# Designing a minibinder against a monooxygenase

A cysteine at the end of a helix marks the chosen site on this monooxygenase. On one side of it runs a strand rich in acidic residues, and on the other lies a loop. The starting design is a 73-residue minibinder that rests its own strands against this surface. Nothing here is measured in a laboratory: the structures are predicted, and every effect is judged by computation.

Target sequence: MPQDGPNVDVEIDPAHFRDVLGNYPTGVCVITASHASNGAVGIVVGSFGSVSLDPPLVAFYIGKGSGSWPQVRECGQFCVNVLGEDQLDLCGRIASRREDKFHDVAHRLTENGMPVLDDVVAYIECAIDAEIDAGDHFIVLGRVINLTTERDVGPLLFFRGGYGRFKELDE

Starting binder: MELLSVEFLYANEFRKIGSPGKEDQDVLVIAVKIRFRDEDGDERVETRMYHFVRKDPEDEFKLEAIPSRVEKV

Structure prediction before any mutation:
């Protein structure tokens, strides 16, 4: 019988990888924390999802090159802010590599000391449950402490390298 | 410098999981707010976040360097 098995040493072109994976749409979230020295910090991610109901777990993925992830990790806790369709400018401000932190970003601190951005669709307060080494990224598990829906508006979406809004199918 | 008060803010423990064959760690983060009087006699308030690490659940936690205060060369 001939030996059948995949060659696991395949190299994948990074541009092709991103292009194909861009066909899977995501929401847009901002991970926030209150850093001891730098105040509020935030990271834009599209890789957020629920993991478990019991215990209540969520996850996101973050590049190891992120300058802000070490600041969030130092806190040991974070908030996930789900952005609405009207918050593209906020997304761009936080995603820019400016040193201003949250200079002009309206937010408040929760009872648990976590920043919640104004007017988000929902927020989820988490303690870090695990940080898992996964190639050039970490998988971050969050143990959910509290979660709330804040507004009844459509989400900000990311698809094929562009931002959009949810449109219900024609009914 | 005169220490005036220490207020516990929060603590959280999480696991760092390495790739297969890499070492795992438990990390304990303890956040406190300290109030102290500096050399000039002024009262200051700072938040400090201490990281303790251990390799196995049976080990004692050991203090790790405070990441945000590492001097760059």

Mutations always refer to the binder. Each variant is made from, and compared with, the best design so far.

## The first strand

The binder's first strand pairs with the target's, with Arg15 and Ile17 making backbone hydrogen bonds to target Asp129, Glu131 and Asp133. The first variant, Y10L+F14L, replaces two aromatic residues nearby. Tyr10 packs against target Cys75 and Gln77 and hydrogen-bonds to the Cys75 backbone, while Phe14 rests on target Ile128 and Asp129. Predicted binding is reduced, and the complex has no reliable pose. Leucine offers neither a flat ring nor a hydroxyl, though either mutation could be responsible.

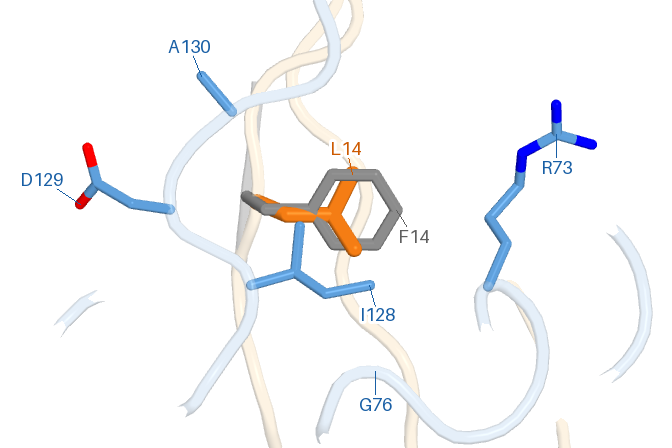
F14L beside target Arg73, Ile128 and Asp129, with the variant overlaid on the earlier pose, the old side chain gray, the new one orange and target residues blue. Each close-up shows one of several predicted models, with close polar atoms joined by dashes; only those that persist from model to model count as bonds in the text.

N12D+F14V changes Phe14 together with Asn12, which packs on target Ala127 and hydrogen-bonds to target Arg143 and the backbone of Gly76 and Ile128. The modelled interaction gets much weaker, and the binder's placement becomes uncertain. Aspartate lacks the amide hydrogens that asparagine can donate, and valine covers less surface than phenylalanine, so both may contribute.

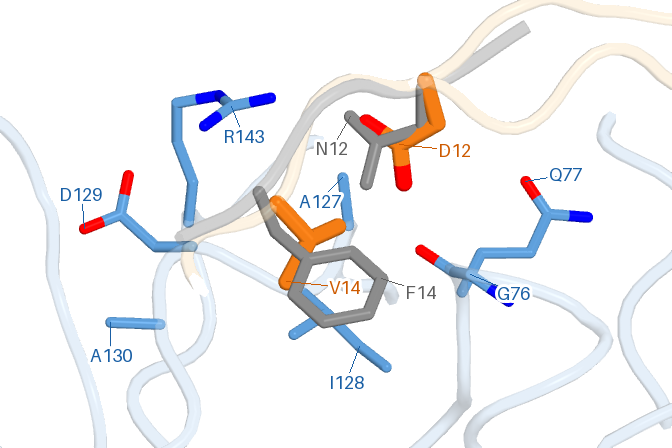
N12D+F14V overlaid on the earlier pose, near target Gly76, Ile128, Asp129 and Arg143.

N12P alters that same hydrogen-bonding asparagine alone. It is computed to be strongly unfavorable, again without a dependable pose. Proline probably both removes the side-chain hydrogen bonds and distorts the strand.

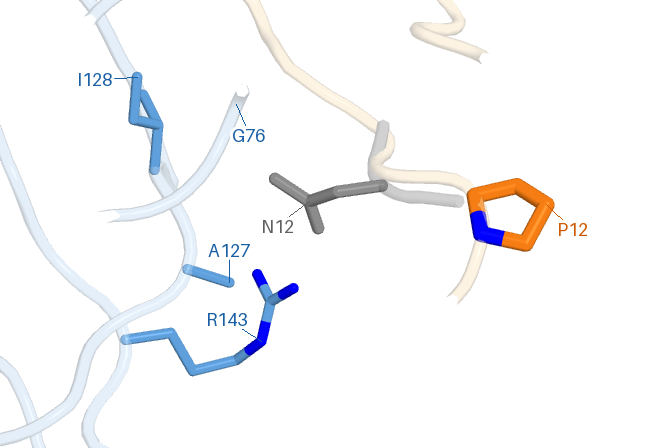
N12P overlaid on the earlier pose, with target Gly76, Ala127, Ile128 and Arg143.

F14A+G18A trims the ring lying on target Ile128 and adds a methyl group to Gly18, a loop residue that only grazes target Asp133. The variant scores far below the starting design and cannot be placed with confidence. Lost ring packing is a plausible cause, although alanine may also restrict the loop.

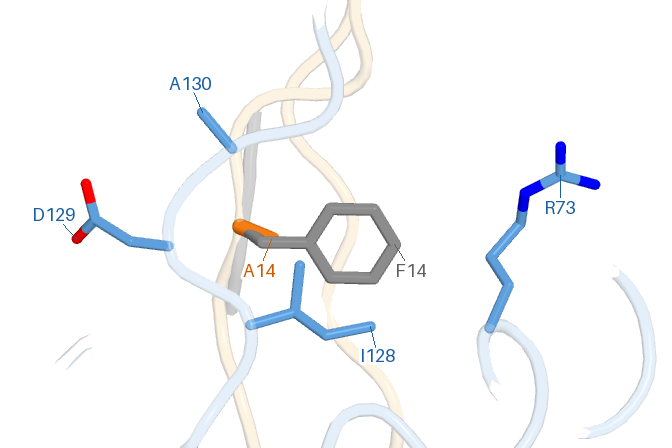
F14A overlaid on the earlier pose, with target Arg73, Ile128, Asp129 and Ala130.

Y10D exchanges the tyrosine on target Cys75 and Gln77 for a short acid. This is expected to hurt, and no trustworthy pose emerges. Like leucine, aspartate presumably cannot match tyrosine's combination of reach, packing and hydrogen-bond donation.

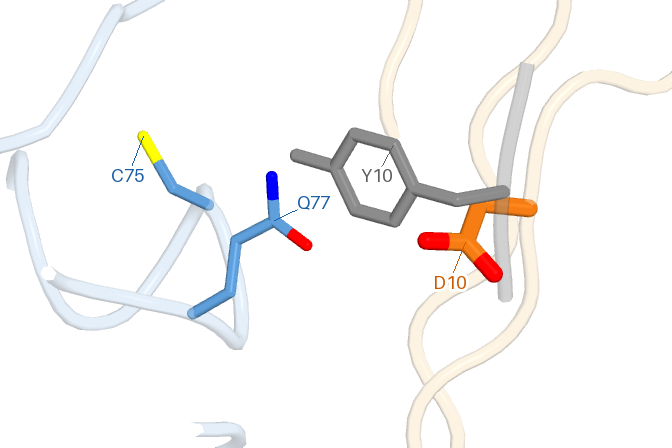
Y10D beside target Cys75 and Gln77.

## Between the target's loop and helix

P67Y changes a proline in the binder's fourth strand that has no consistent target contact. Predicted binding is greatly improved, and this becomes the best design so far. Tyr67 packs against target His35 and Glu74 and hydrogen-bonds to Glu74. Binder Met49 now also reaches His35, and the backbone of binder Ser68 bonds to target Ser37, although the backbone bond from Arg15 to target Asp129 is lost. The tyrosine appears to bridge loop and helix, and removing proline may also let the strand settle against the loop.

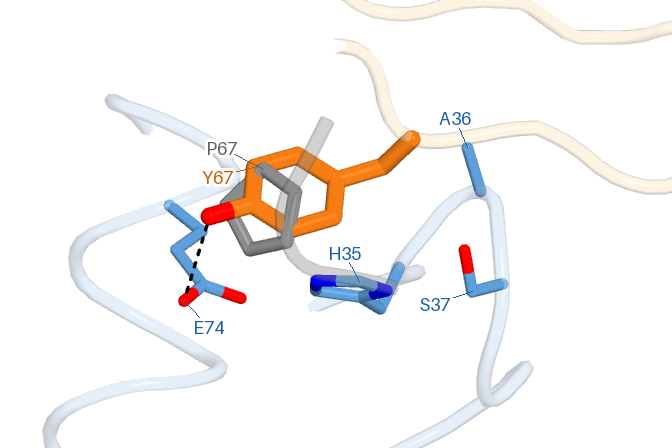
P67Y with target His35, Ala36, Ser37 and Glu74, the old binder overlaid on the new pose.

K22F+R69K replaces Lys22, which sits near the like charge of target Lys64, and Arg69, whose backbone pairs with target Ala36. The modelled interaction gets far weaker, leaving the pose in doubt. The earlier contacts do not explain this, since lysine could make the same backbone bond.

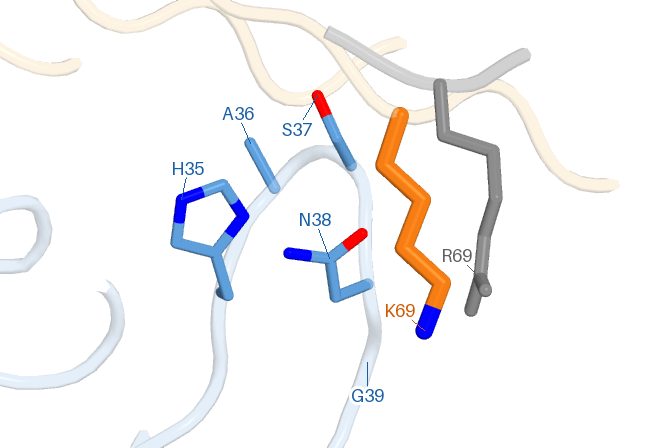
R69K overlaid on the earlier pose, beside the target loop from His35 to Gly39.

M49L+Y67F makes two conservative changes. Met49, in the third strand, touches target His35, Ala36 and Cys75, while Tyr67 spans His35 and Glu74. The pair is computed to be unfavorable. Leu49 retains only Ala36, and Phe67 only its packing on Glu74. Methionine's reach and tyrosine's hydroxyl may both matter, and modest contact gains along the first strand apparently do not compensate.

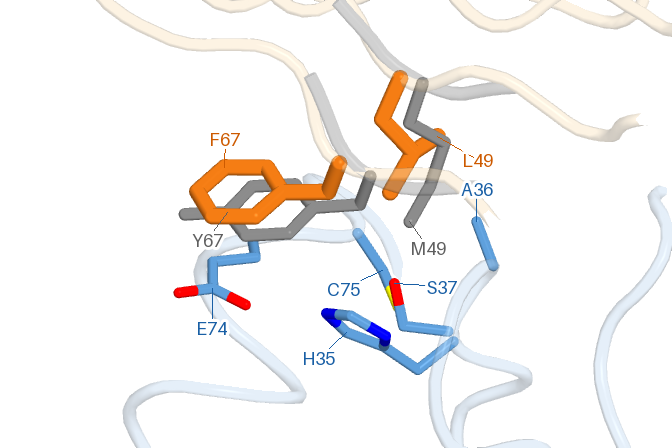
M49L+Y67F with target His35, Ala36, Glu74 and Cys75.

F14Y+M49T adds a hydroxyl to Phe14, which now touches target Arg73 as well as Ile128 and Asp129, and shortens the methionine between loop and helix. Predicted binding is sharply reduced. Tyr14 trades Arg73 for target Ala130, and Thr49 merely brushes target Glu74. Binder Tyr67 also loses its His35 packing and Glu74 hydrogen bond, suggesting that Met49 may help support it.

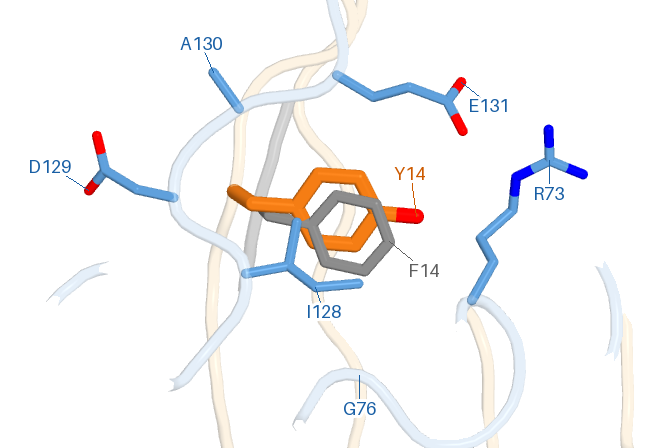
F14Y among target Arg73, Ile128, Asp129 and Ala130.

I17K+Y67H replaces the isoleucine packed on target Ile132 and the tyrosine bonded to target Glu74. The variant scores well below the best design so far. Lys17 preserves the strand pairing and the Ile132 contact, and His67 still packs on His35 and Glu74, but without the hydrogen bond. That loss may count, as may placing a charge against a hydrophobic side chain.

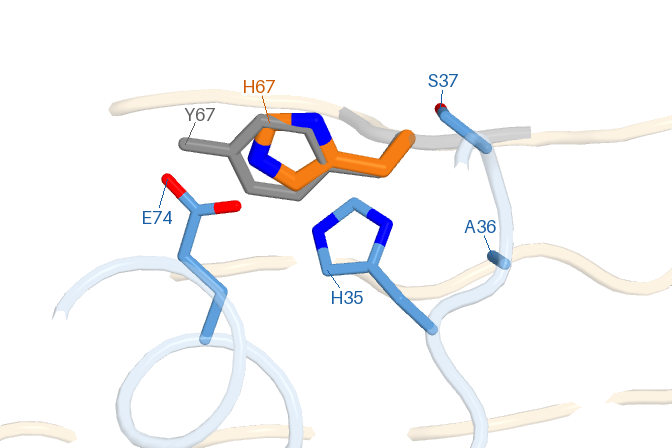
Y67H with target His35, Ala36, Ser37 and Glu74.

## The acidic strand and the helix end

G18R+V53E changes the glycine skimming target Asp133 and a valine with no regular target contact. It is expected to help, and both mutations are carried forward. Arg18 forms salt bridges with target Glu131 and Asp133, packs on Asp133 and hydrogen-bonds to the Glu131 backbone, which seems to outweigh its closeness to positive target Arg73. Glu53 makes no steady contact, so the arginine is the likelier contributor, though it is not tested alone.

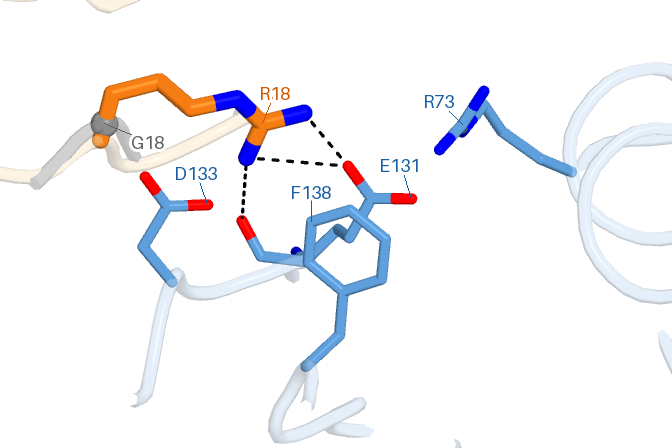
G18R with target Arg73, Glu131, Asp133 and Phe138.

E13P+V70I involves Glu13, in marginal contact with target Ile128, and Val70, which has no lasting contact. Predicted binding is essentially unchanged, and the variant is not kept. Both new residues remain peripheral, although binder Arg15 recovers its backbone bond to target Asp129.

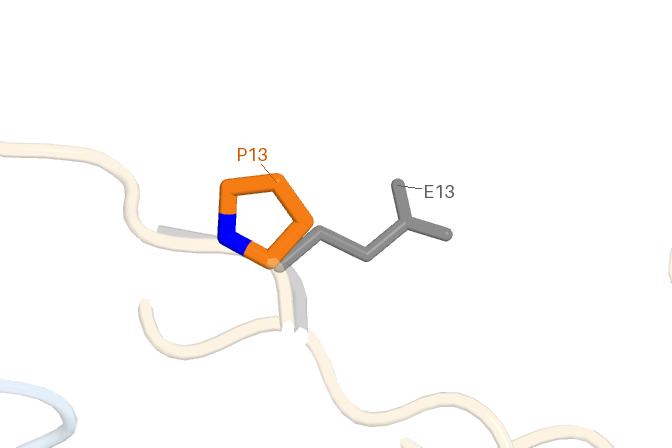
E13P, with no target residue near enough to be drawn.

E13P+H51N combines the same proline with a change at His51, which packs on target Glu74. The modelled interaction gets stronger, making this the best design so far. Asn51 keeps the packing and hydrogen-bonds to the Glu74 backbone, as His51 does in the starting design, and the bond from Arg15 to target Asp129 returns. Since the previous proline variant is neutral, the asparagine probably supplies the gain, but a joint effect remains possible.

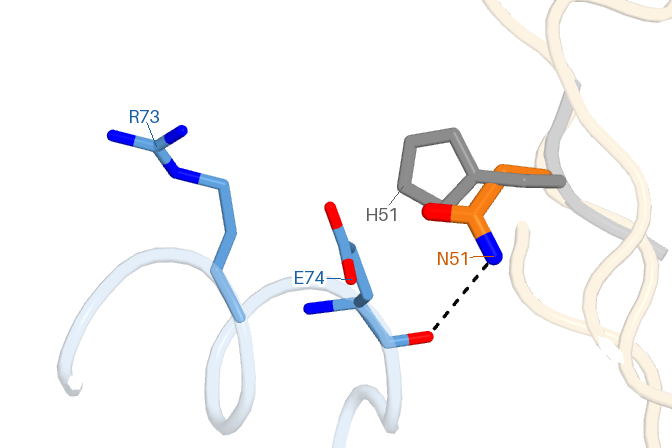
H51N beside target Arg73 and Glu74.

## Rings and charges across the interface

Y67L replaces only the tyrosine that links target His35 and Glu74. It is computed to be highly unfavorable. Leu67 makes no stable contact, and binder Ser68 loses its bond to target Ser37. Leucine also lacks proline's backbone constraint, so the earlier gain seems to require the tyrosine side chain itself.

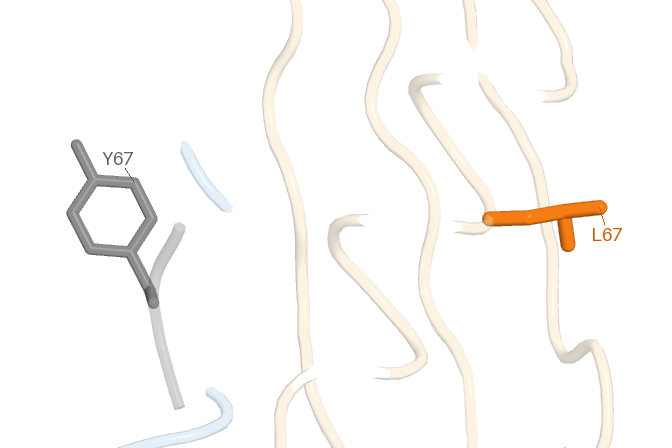
Y67L, with the old binder overlaid on the new pose and no target residue close enough to show.

F14Y+K16G alters the ring on target Arg73, Ile128 and Asp129 and removes Lys16, whose charge lies near Arg73. Predicted binding is greatly reduced. Tyr14 hydrogen-bonds to the Arg73 backbone and Gly16 scarcely reaches target Glu131, while binder Arg18 loses its Asp133 contacts and its bond to the Glu131 backbone. Glycine may loosen the strand that positions Arg18, but the tyrosine could share responsibility.

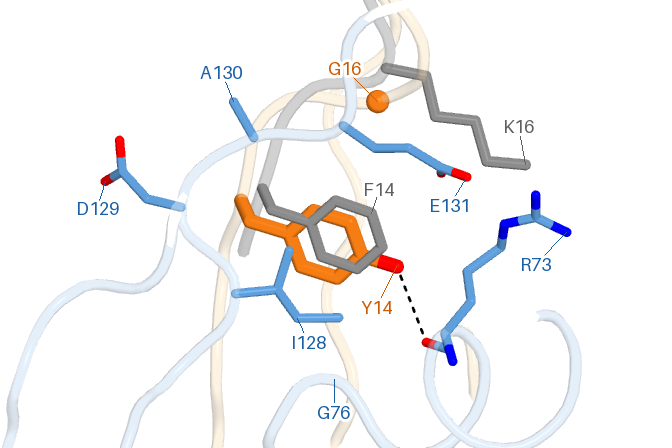
F14Y+K16G near target Arg73, Ile128, Asp129 and Glu131.

F14Y+M49I pairs the same ring change with replacement of the methionine on target His35, Ala36 and Cys75. The variant scores below the best design so far. Tyr14 no longer packs on Arg73, Ile49 touches only Ala36, and binder Val29 leaves Cys75. Isoleucine, like leucine and threonine, seems too short here, although none of these changes is isolated.

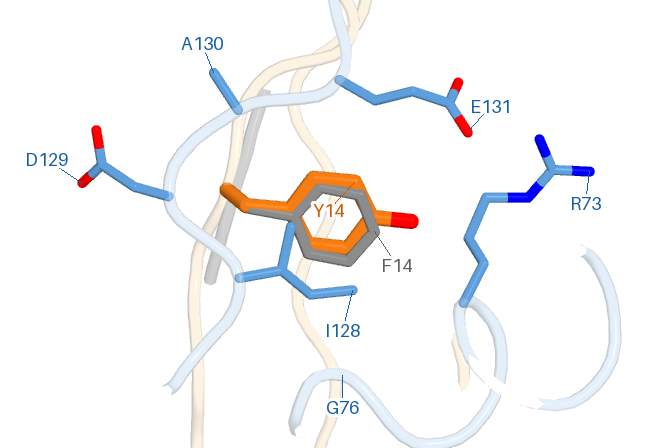
F14Y with target Arg73, Gly76 and Ile128 through Glu131.

K16M+R18G removes two positive charges near target Arg73, including the arginine paired with target Glu131 and Asp133. This is expected to hurt. Met16 packs on Arg73 and Glu131, but Gly18 has only a glancing contact with Asp133, and backbone bonds from binder Arg15 and Ser19 disappear. The lost salt bridges probably outweigh any relief from repulsion.

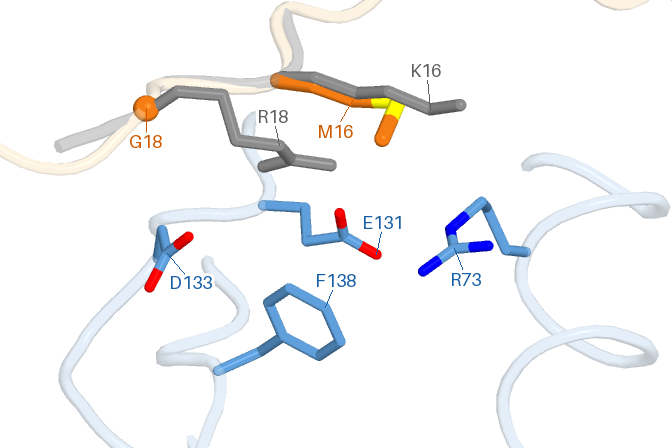
K16M+R18G with target Arg73, Glu131, Asp133 and Phe138.

P13R+F52L changes the proline at the fringe of target Ile128 and a phenylalanine without steady target contact. Predicted binding stays about level, and neither mutation is retained. Arg13 and Leu52 add no contacts, consistent with positions outside the core of the interface.

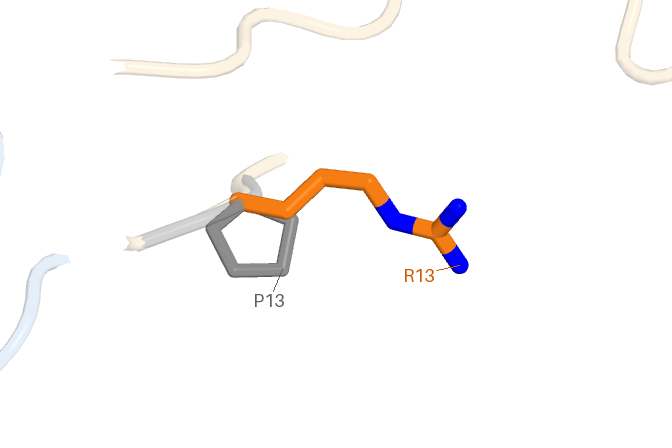
P13R, with no target residue within drawing range.

## The resulting design

The best design overall carries E13P+G18R+H51N+V53E+P67Y. It scores far above the starting design, and its interface is predicted with confidence.

Final binder: MELLSVEFLYANPFRKIRSPGKEDQDVLVIAVKIRFRDEDGDERVETRMYNFERKDPEDEFKLEAIYSRVEKV

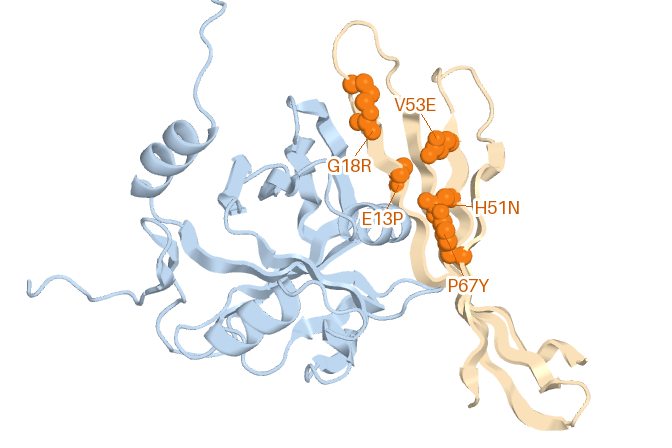
The whole final complex, with the target pale blue, the binder pale orange and side chains that differ from the start as orange spheres.

## What this target wants

The predictions favor a binder that pairs a strand with target Asp129 through Asp133, using the backbone at positions 15 and 17, while also reaching the helix end and the His35 loop. Along the first strand they favor tyrosine at 10 against target Cys75 and Gln77, an asparagine amide at 12 by target Gly76, and phenylalanine at 14 on target Ile128. Hydrophobic isoleucine at 17 and arginine at 18, facing the two target acids, also appear suitable.

The clearest computed preference is tyrosine at 67, with a ring for target His35 and a hydroxyl for Glu74. Beside it, the models favor a long, flexible methionine at 49 and probably asparagine at 51 to bond with the Glu74 backbone. Position 13 appears tolerant.

The predictions argue against aspartate at 10, proline at 12 and leucine at 67, each tested alone. Evidence from paired mutations also cautions against smaller residues or tyrosine at 14, branched residues at 49, other rings at 67, and glycine at 16 or 18.